The target was the antitoxin Xre/MbcA/ParS-like toxin-binding domain-containing protein from Marinobacter.

Target sequence: MQTKITTDGKNLFVPIPAVIVSQAGFEAGQLVELTVSEGAICLNEAPEDLRDSDLERLVALVHSEALELFEGDARAKYRWLSLPQESLGGRKPSEMLGSEEGIDAVRLLICRLEHGSVP

Starting binder sequence: PSEAIRALRAFFRVLARSRDPRDRAAAFRRLTRVLDELRDRDALREVADLFDRESRAVRRRLADFGPFSSEVISYLDIYEHRIRKRLAEAEAR

Co-folded model of the target and the binder:
Amino acid sequence: MQTKITTDGKNLFVPIPAVIVSQAGFEAGQLVELTVSEGAICLNEAPEDLRDSDLERLVALVHSEALELFEGDARAKYRWLSLPQESLGGRKPSEMLGSEEGIDAVRLLICRLEHGSVP
Amino acid sequence: PSEAIRALRAFFRVLARSRDPRDRAAAFRRLTRVLDELRDRDALREVADLFDRESRAVRRRLADFGPFSSEVISYLDIYEHRIRKRLAEAEAR
């Protein structure tokens, strides 16, 4: 069963067939945790929800700032987010977005790239 | 040589030789300003061609940058995109 990654220029979206969602034990509107493992995107039941709302806002901010580096080109932005960075300990920026600390590190890197140095 | 070509050569000189972030910031602001003002299709093609040649040379020698290699790749990817966008806009006019 196939689906397609789409974008609104800021975020990526994947329609997931309802039968797949139900077989995994989830439902429409349910908050899930996304992880990446060995080239697969994994959906898991989310932990307690209030911290997740703040984290989602910070992740959206990273995507917005990275998109500005590439002047609105989402494909170029996502390619960059997949580039391992020595300043991130060899990890990709996309791998750092699960914590406030990781997000802060990515935002600092974006700031350096935008200005040539930290402000 | 044109101001655009001089700004581009300064960009690559700073990438290759400077460890001072202030030098990078100044060179990058100069290149960005010049690109924002440049409208001529033939001039943008000249800039794009020189950038592509210099970028390929830098990418072949990424080991020379050590712990800054990925940041150098990031700068190259960003400015390659910015130049290509402006060239495409000029070609569409």

All structures and outcomes described here were computed, and none rests on a binding measurement.

## Round 1: Ser74→Pro

Binder Ser74, in helix 4, hydrogen-bonded to target Trp80 and Gln85 and rested against Leu113. Proline here was predicted to weaken binding greatly. No reliable pose emerged, probably because proline lacks the hydroxyl and may also distort the helix.

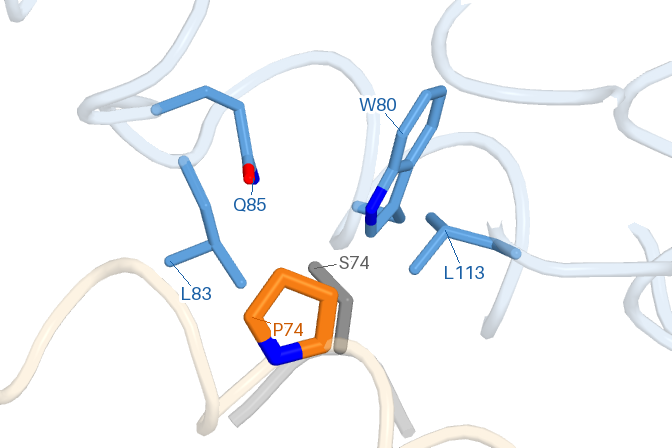
Ser74→Pro near target Trp80, Gln85 and Leu113, with the old side chain gray, the new one orange and target residues blue. In every panel, a dashed line is a polar contact in that particular model; the text counts only contacts that most of the models share.

## Round 2: Tyr75→Arg

The neighboring binder residue, Tyr75, lay against target Leu113 and hydrogen-bonded to the Arg112 backbone. With arginine, the modelled interaction was essentially unchanged, and the swap was not kept. Both contacts persisted, suggesting that the aromatic ring was dispensable.

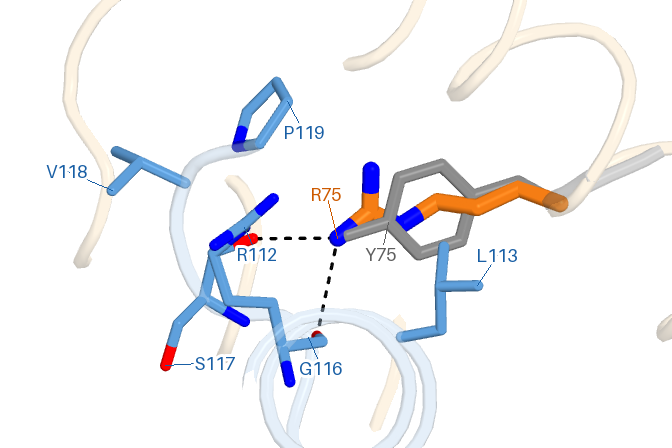
Tyr75→Arg near target Arg112 and Leu113.

## Round 3: Ala25→Thr and Arg82→Ile

Binder Ala25, in helix 2, touched target Gly116. Binder Arg82, in helix 4, hydrogen-bonded to the target's Leu69 backbone and formed salt bridges with its Glu71 and Glu114. The modelled interaction became much weaker, leaving no dependable pose. Isoleucine cannot make arginine's polar contacts, but threonine may also have contributed.

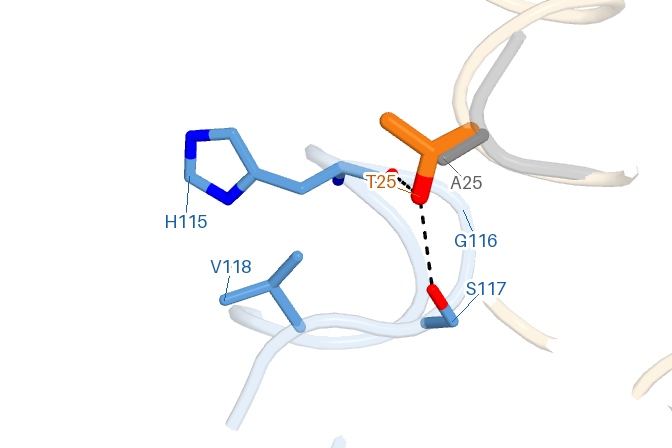
Ala25→Thr near target His115, Gly116 and Ser117.

## Round 4: Ala25→Pro and Pro67→Val

Binder Ala25 sat against target Gly116, while Pro67, in a binder loop, grazed target Glu86. Together, the swaps were predicted to weaken binding. Pro25 touched target Gly116 and Ser117, Val67 made no lasting contact, and binder Pro21 left Ser117. Proline may have strained helix 2, although neither swap was tested alone.

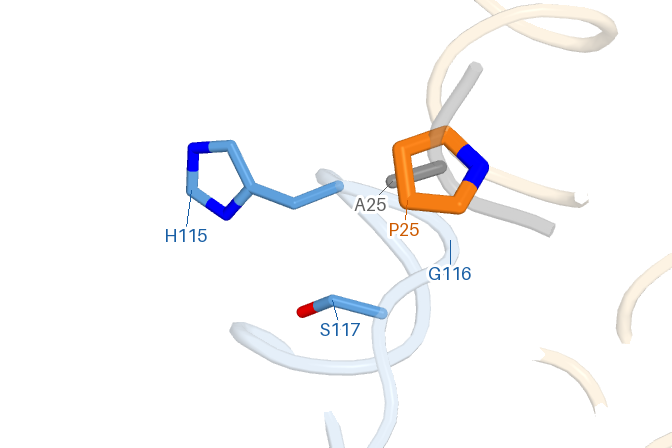
Ala25→Pro near target Gly116 and Ser117.

## Round 5: Ser74→Ala

This swap removed only the hydroxyl of binder Ser74, the hydrogen-bond partner of target Trp80 and Gln85. Predicted binding weakened sharply, and the binder found no convincing placement. Since alanine suits helices, the missing hydrogen bonds were the likeliest cause, here and with proline.

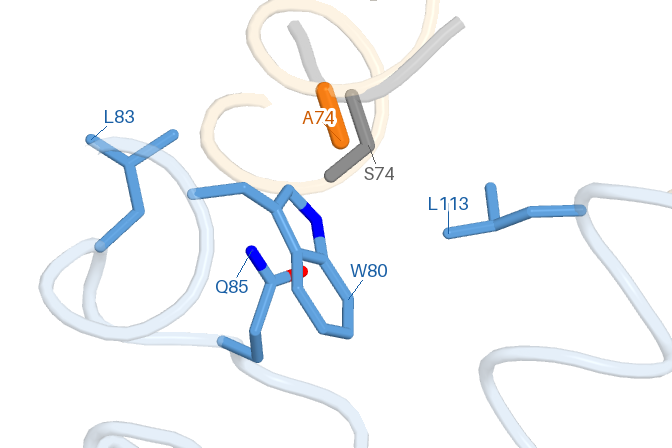
Ser74→Ala near target Trp80, Gln85 and Leu113.

## Round 6: Ser70→Arg and Lys85→His

Near the start of helix 4, binder Ser70 hydrogen-bonded to target Gln85 and Glu86. Farther along, binder Lys85 formed a salt bridge and a hydrogen bond with target Glu71, the latter to its backbone. The pair made the modelled interaction far weaker, and no trustworthy pose remained. Arginine may have been too bulky, or histidine too short and weakly charged.

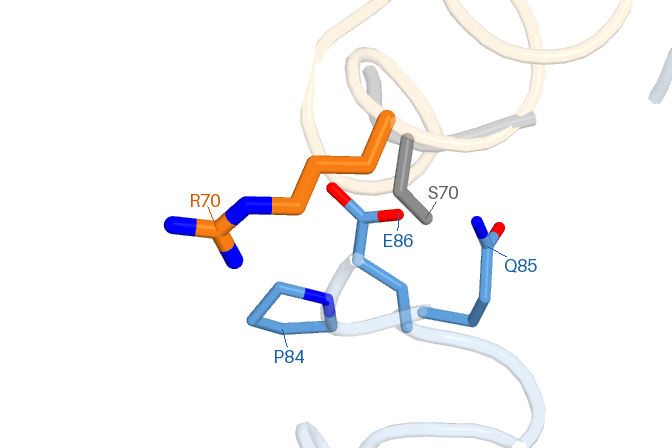
Ser70→Arg near target Pro84, Gln85 and Glu86.

## Round 7: Arg29→Gln and Tyr75→Gln

Binder Arg29, in helix 2, only brushed target His115, while binder Tyr75 contacted target Leu113 and the Arg112 backbone. The two swaps were predicted to strengthen binding, and this design became the parent sequence.

Gln29 stayed marginal. Gln75 still lay against target Leu113 and hydrogen-bonded to that residue's backbone instead. Binder Pro21 and Ala25 lost their target contacts, and Arg82 lost its salt bridge to target Glu71. These changes did not readily explain the gain, and neither swap could be credited separately.

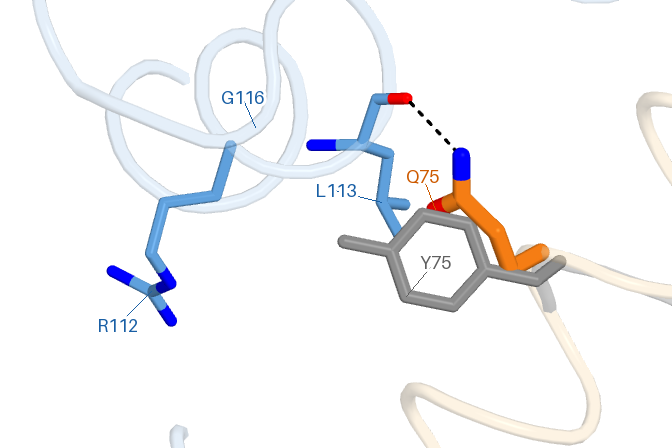
Tyr75→Gln near target Arg112, Leu113 and Gly116.

## Round 8: Ser69→Val

Binder Ser69, in helix 4, made only glancing contact with target Glu86. Valine left predicted binding about the same and was not retained. It too merely skimmed Glu86, consistent with a peripheral position.

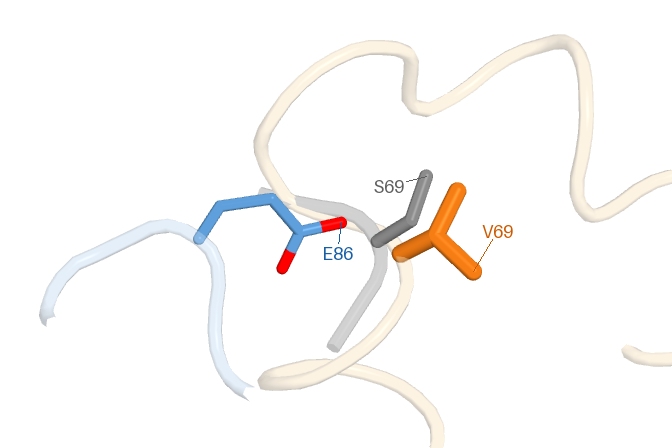
Ser69→Val near target Glu86.

## Round 9: Asp77→Met

Binder Asp77, midway along helix 4, scarcely reached target Phe70 and Leu83. With methionine, the modelled interaction grew stronger, and the swap joined both glutamines in the parent sequence.

Met77 packed against target Phe70, Arg79 and Trp80. Binder Ser74 also settled against Trp80, and Pro21 regained target Ser117, although binder Asp36 came near the like-charged target Glu71. A long, flexible, nonpolar side chain probably suited this aromatic patch better than a short, charged one.

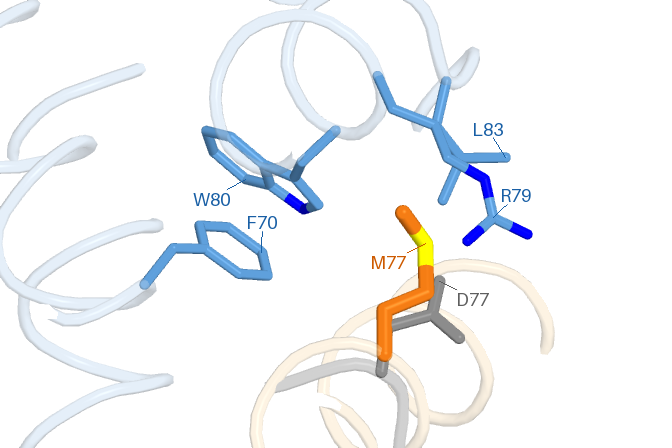
Asp77→Met near target Phe70, Arg79, Trp80 and Leu83.

## Round 10: Ile5→Leu and Phe68→Pro

Binder Ile5, in helix 1, had no persistent target contact, and Phe68, in helix 4, lightly touched target Glu86. Changing both was predicted to weaken binding. Neither new residue engaged the target, so direct contacts explained little. An effect on the binder's own fold was possible.

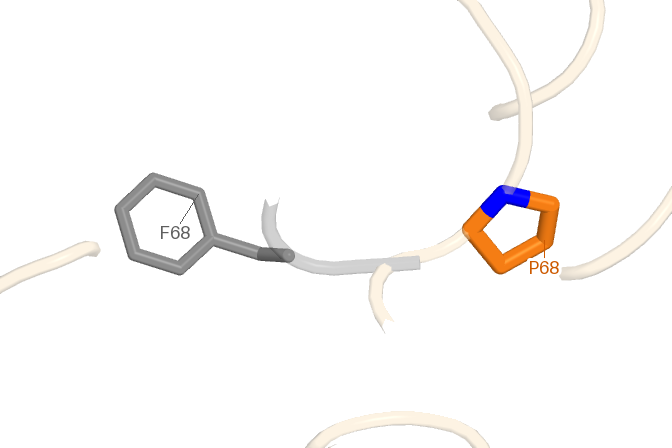
Phe68→Pro, with the old binder overlaid on the new pose and no target residue close enough to draw.

## Round 11: Ser69→Val

Binder Ser69, still at the fringe of target Glu86, was swapped again in the updated parent sequence. The modelled interaction held roughly steady, and serine stayed. Val69 remained peripheral, and a salt bridge between binder Arg82 and target Glu114 brought no evident benefit.

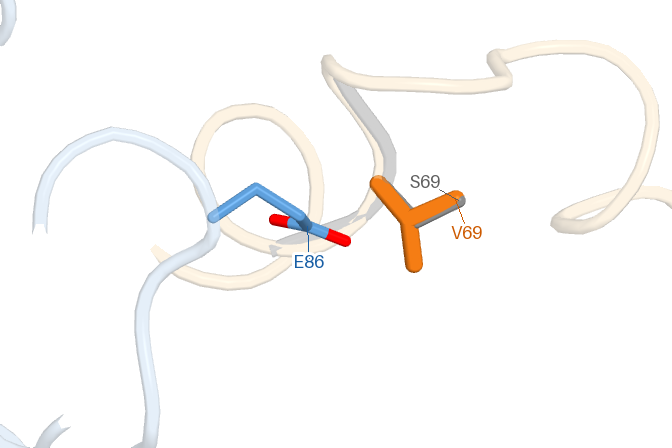
Ser69→Val beside target Glu86.

## Round 12: Arg24→Met and Ser70→Pro

Binder Arg24, in helix 2, grazed target Gly116, whereas binder Ser70 hydrogen-bonded to target Gln85 and Glu86. Predicted binding became much weaker. Met24 had no stable target contact, and Pro70 kept only packing against Gln85. Hydrogen bonds gained elsewhere did not compensate. Losing the serine's bonds was the more plausible cause, though the swaps came together.

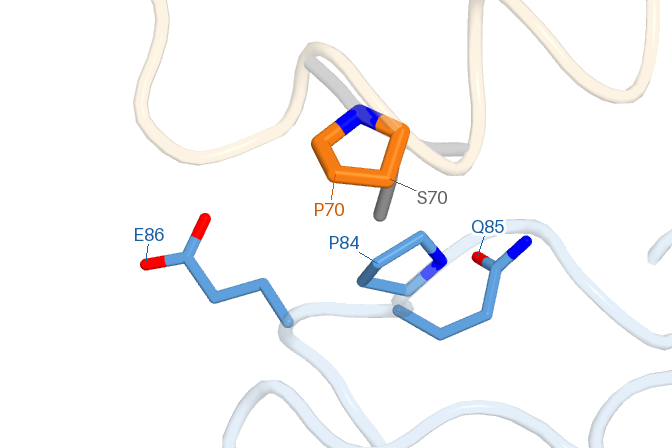
Ser70→Pro near target Pro84, Gln85 and Glu86.

## Round 13: Ile78→Val

Binder Ile78, in helix 4, nestled against target Leu69, Phe70 and Leu113. Shortening it by one carbon weakened the modelled interaction. Val78 no longer reached Leu113. Binder Arg82 also lost its hydrogen bond to target Leu69, and Lys85 its salt bridge to target Glu71. Incomplete filling of the hydrophobic patch may have loosened this end of the helix.

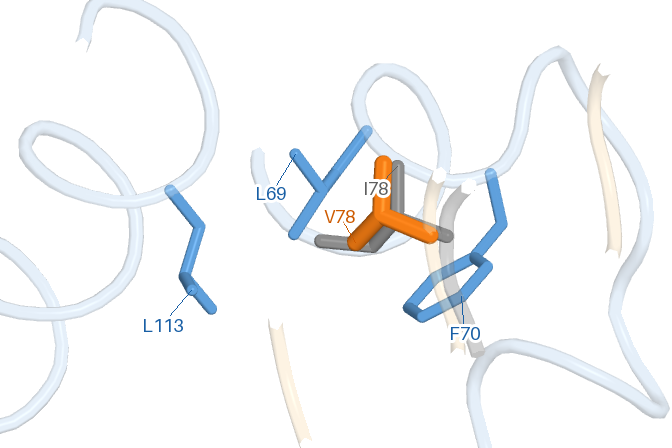
Ile78→Val near target Leu69, Phe70 and Leu113.

## Round 14: His81→Asp and Arg86→Ile

In helix 4, binder His81 hydrogen-bonded to the target's Phe70 backbone and touched Phe70, Asp73 and Ala76. Binder Arg86 formed a salt bridge with target Glu71. The combination was predicted to weaken binding.

Asp81 lost the hydrogen bond and the Ala76 contact and placed negative charge beside target Asp73. Ile86 made no lasting contact, and helix 2 shifted its contacts toward target Pro119. Either swap could have been responsible, since both fitted this acidic region poorly.

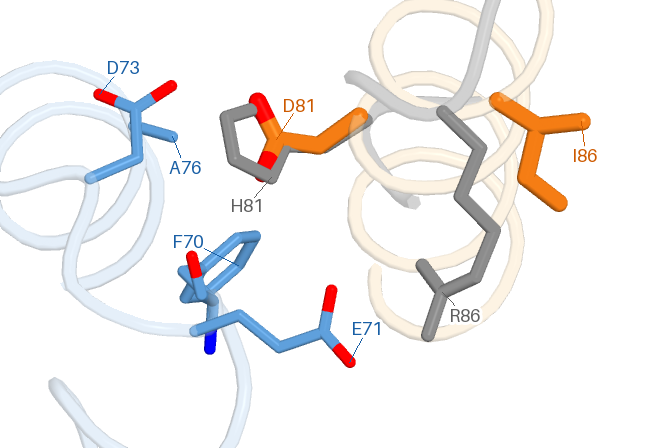
His81→Asp and Arg86→Ile near target Phe70, Glu71, Asp73 and Ala76.

## Round 15: Ser70→Phe

Binder Ser70, hydrogen-bonded to target Gln85 and Glu86, was this time replaced alone. The modelled interaction became far weaker. The new ring lay against target Leu83, Pro84 and Gln85, but the hydrogen bonds vanished, and binder Ser74 stopped packing against target Trp80. Extra nonpolar contact apparently could not replace serine's close polar fit.

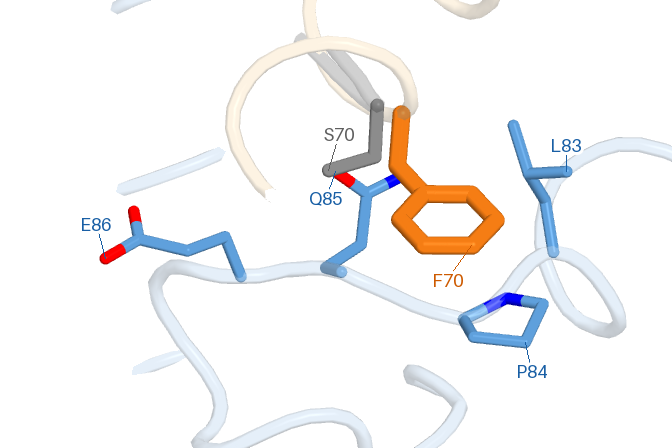
Ser70→Phe near target Leu83, Pro84, Gln85 and Glu86.

## Round 16: His81→Arg

Binder His81 bonded to the target's Phe70 backbone and sat beside Asp73 and Ala76. Arginine was predicted to weaken binding substantially. It gained a salt bridge to target Asp73 but, like aspartate, lost the backbone hydrogen bond. Binder Pro21 and Phe28 also lost their target contacts. Histidine's shape and bonding geometry probably mattered more than complementary charge.

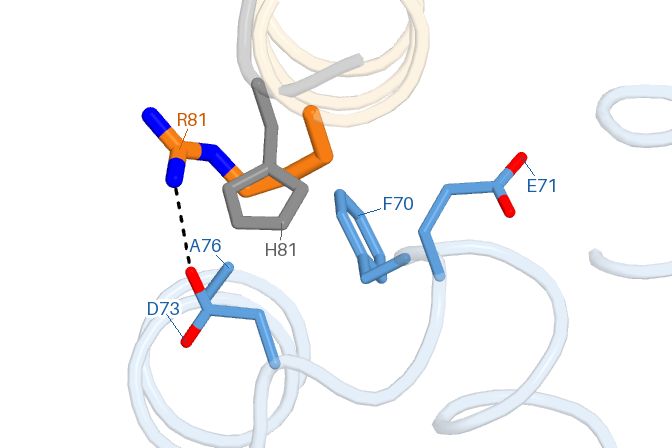
His81→Arg near target Phe70, Glu71, Asp73 and Ala76.

## Final design and target preferences

The best design came from round 9 and carried Arg29→Gln, Tyr75→Gln and Asp77→Met. Its interface was modelled with confidence, and it was predicted to bind more strongly than the starting binder.

Final binder sequence: PSEAIRALRAFFRVLARSRDPRDRAAAFQRLTRVLDELRDRDALREVADLFDRESRAVRRRLADFGPFSSEVISQLMIYEHRIRKRLAEAEAR

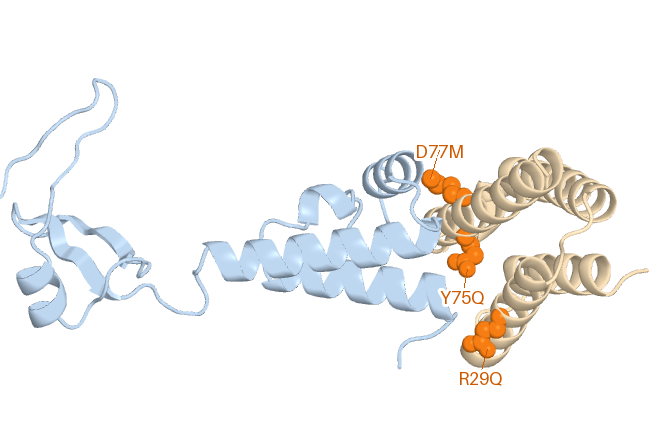
The final complex, with the target pale blue, the binder pale orange and side chains that differ from the start as orange spheres.

The predictions favored an interface carried by binder helix 4, with serines at positions 70 and 74 hydrogen-bonding to target Trp80, Gln85 and Glu86. Beside them, they favored nonpolar side chains of sufficient reach: Met77 against target Phe70 and Trp80, and Ile78 against target Leu69, Phe70 and Leu113. Binder position 81 did best with histidine, bonded to the target's Phe70 backbone.

Binder Arg82, Lys85 and Arg86 faced target Glu71 and appeared worth keeping, although none was changed alone. Position 75 accepted several long side chains able to donate a hydrogen bond, and position 69 tolerated valine. The predictions argued against replacing either key serine, shortening Ile78, putting aspartate at position 77, or trading His81 for a charged residue. Every design that introduced a helical proline also had weaker predicted binding.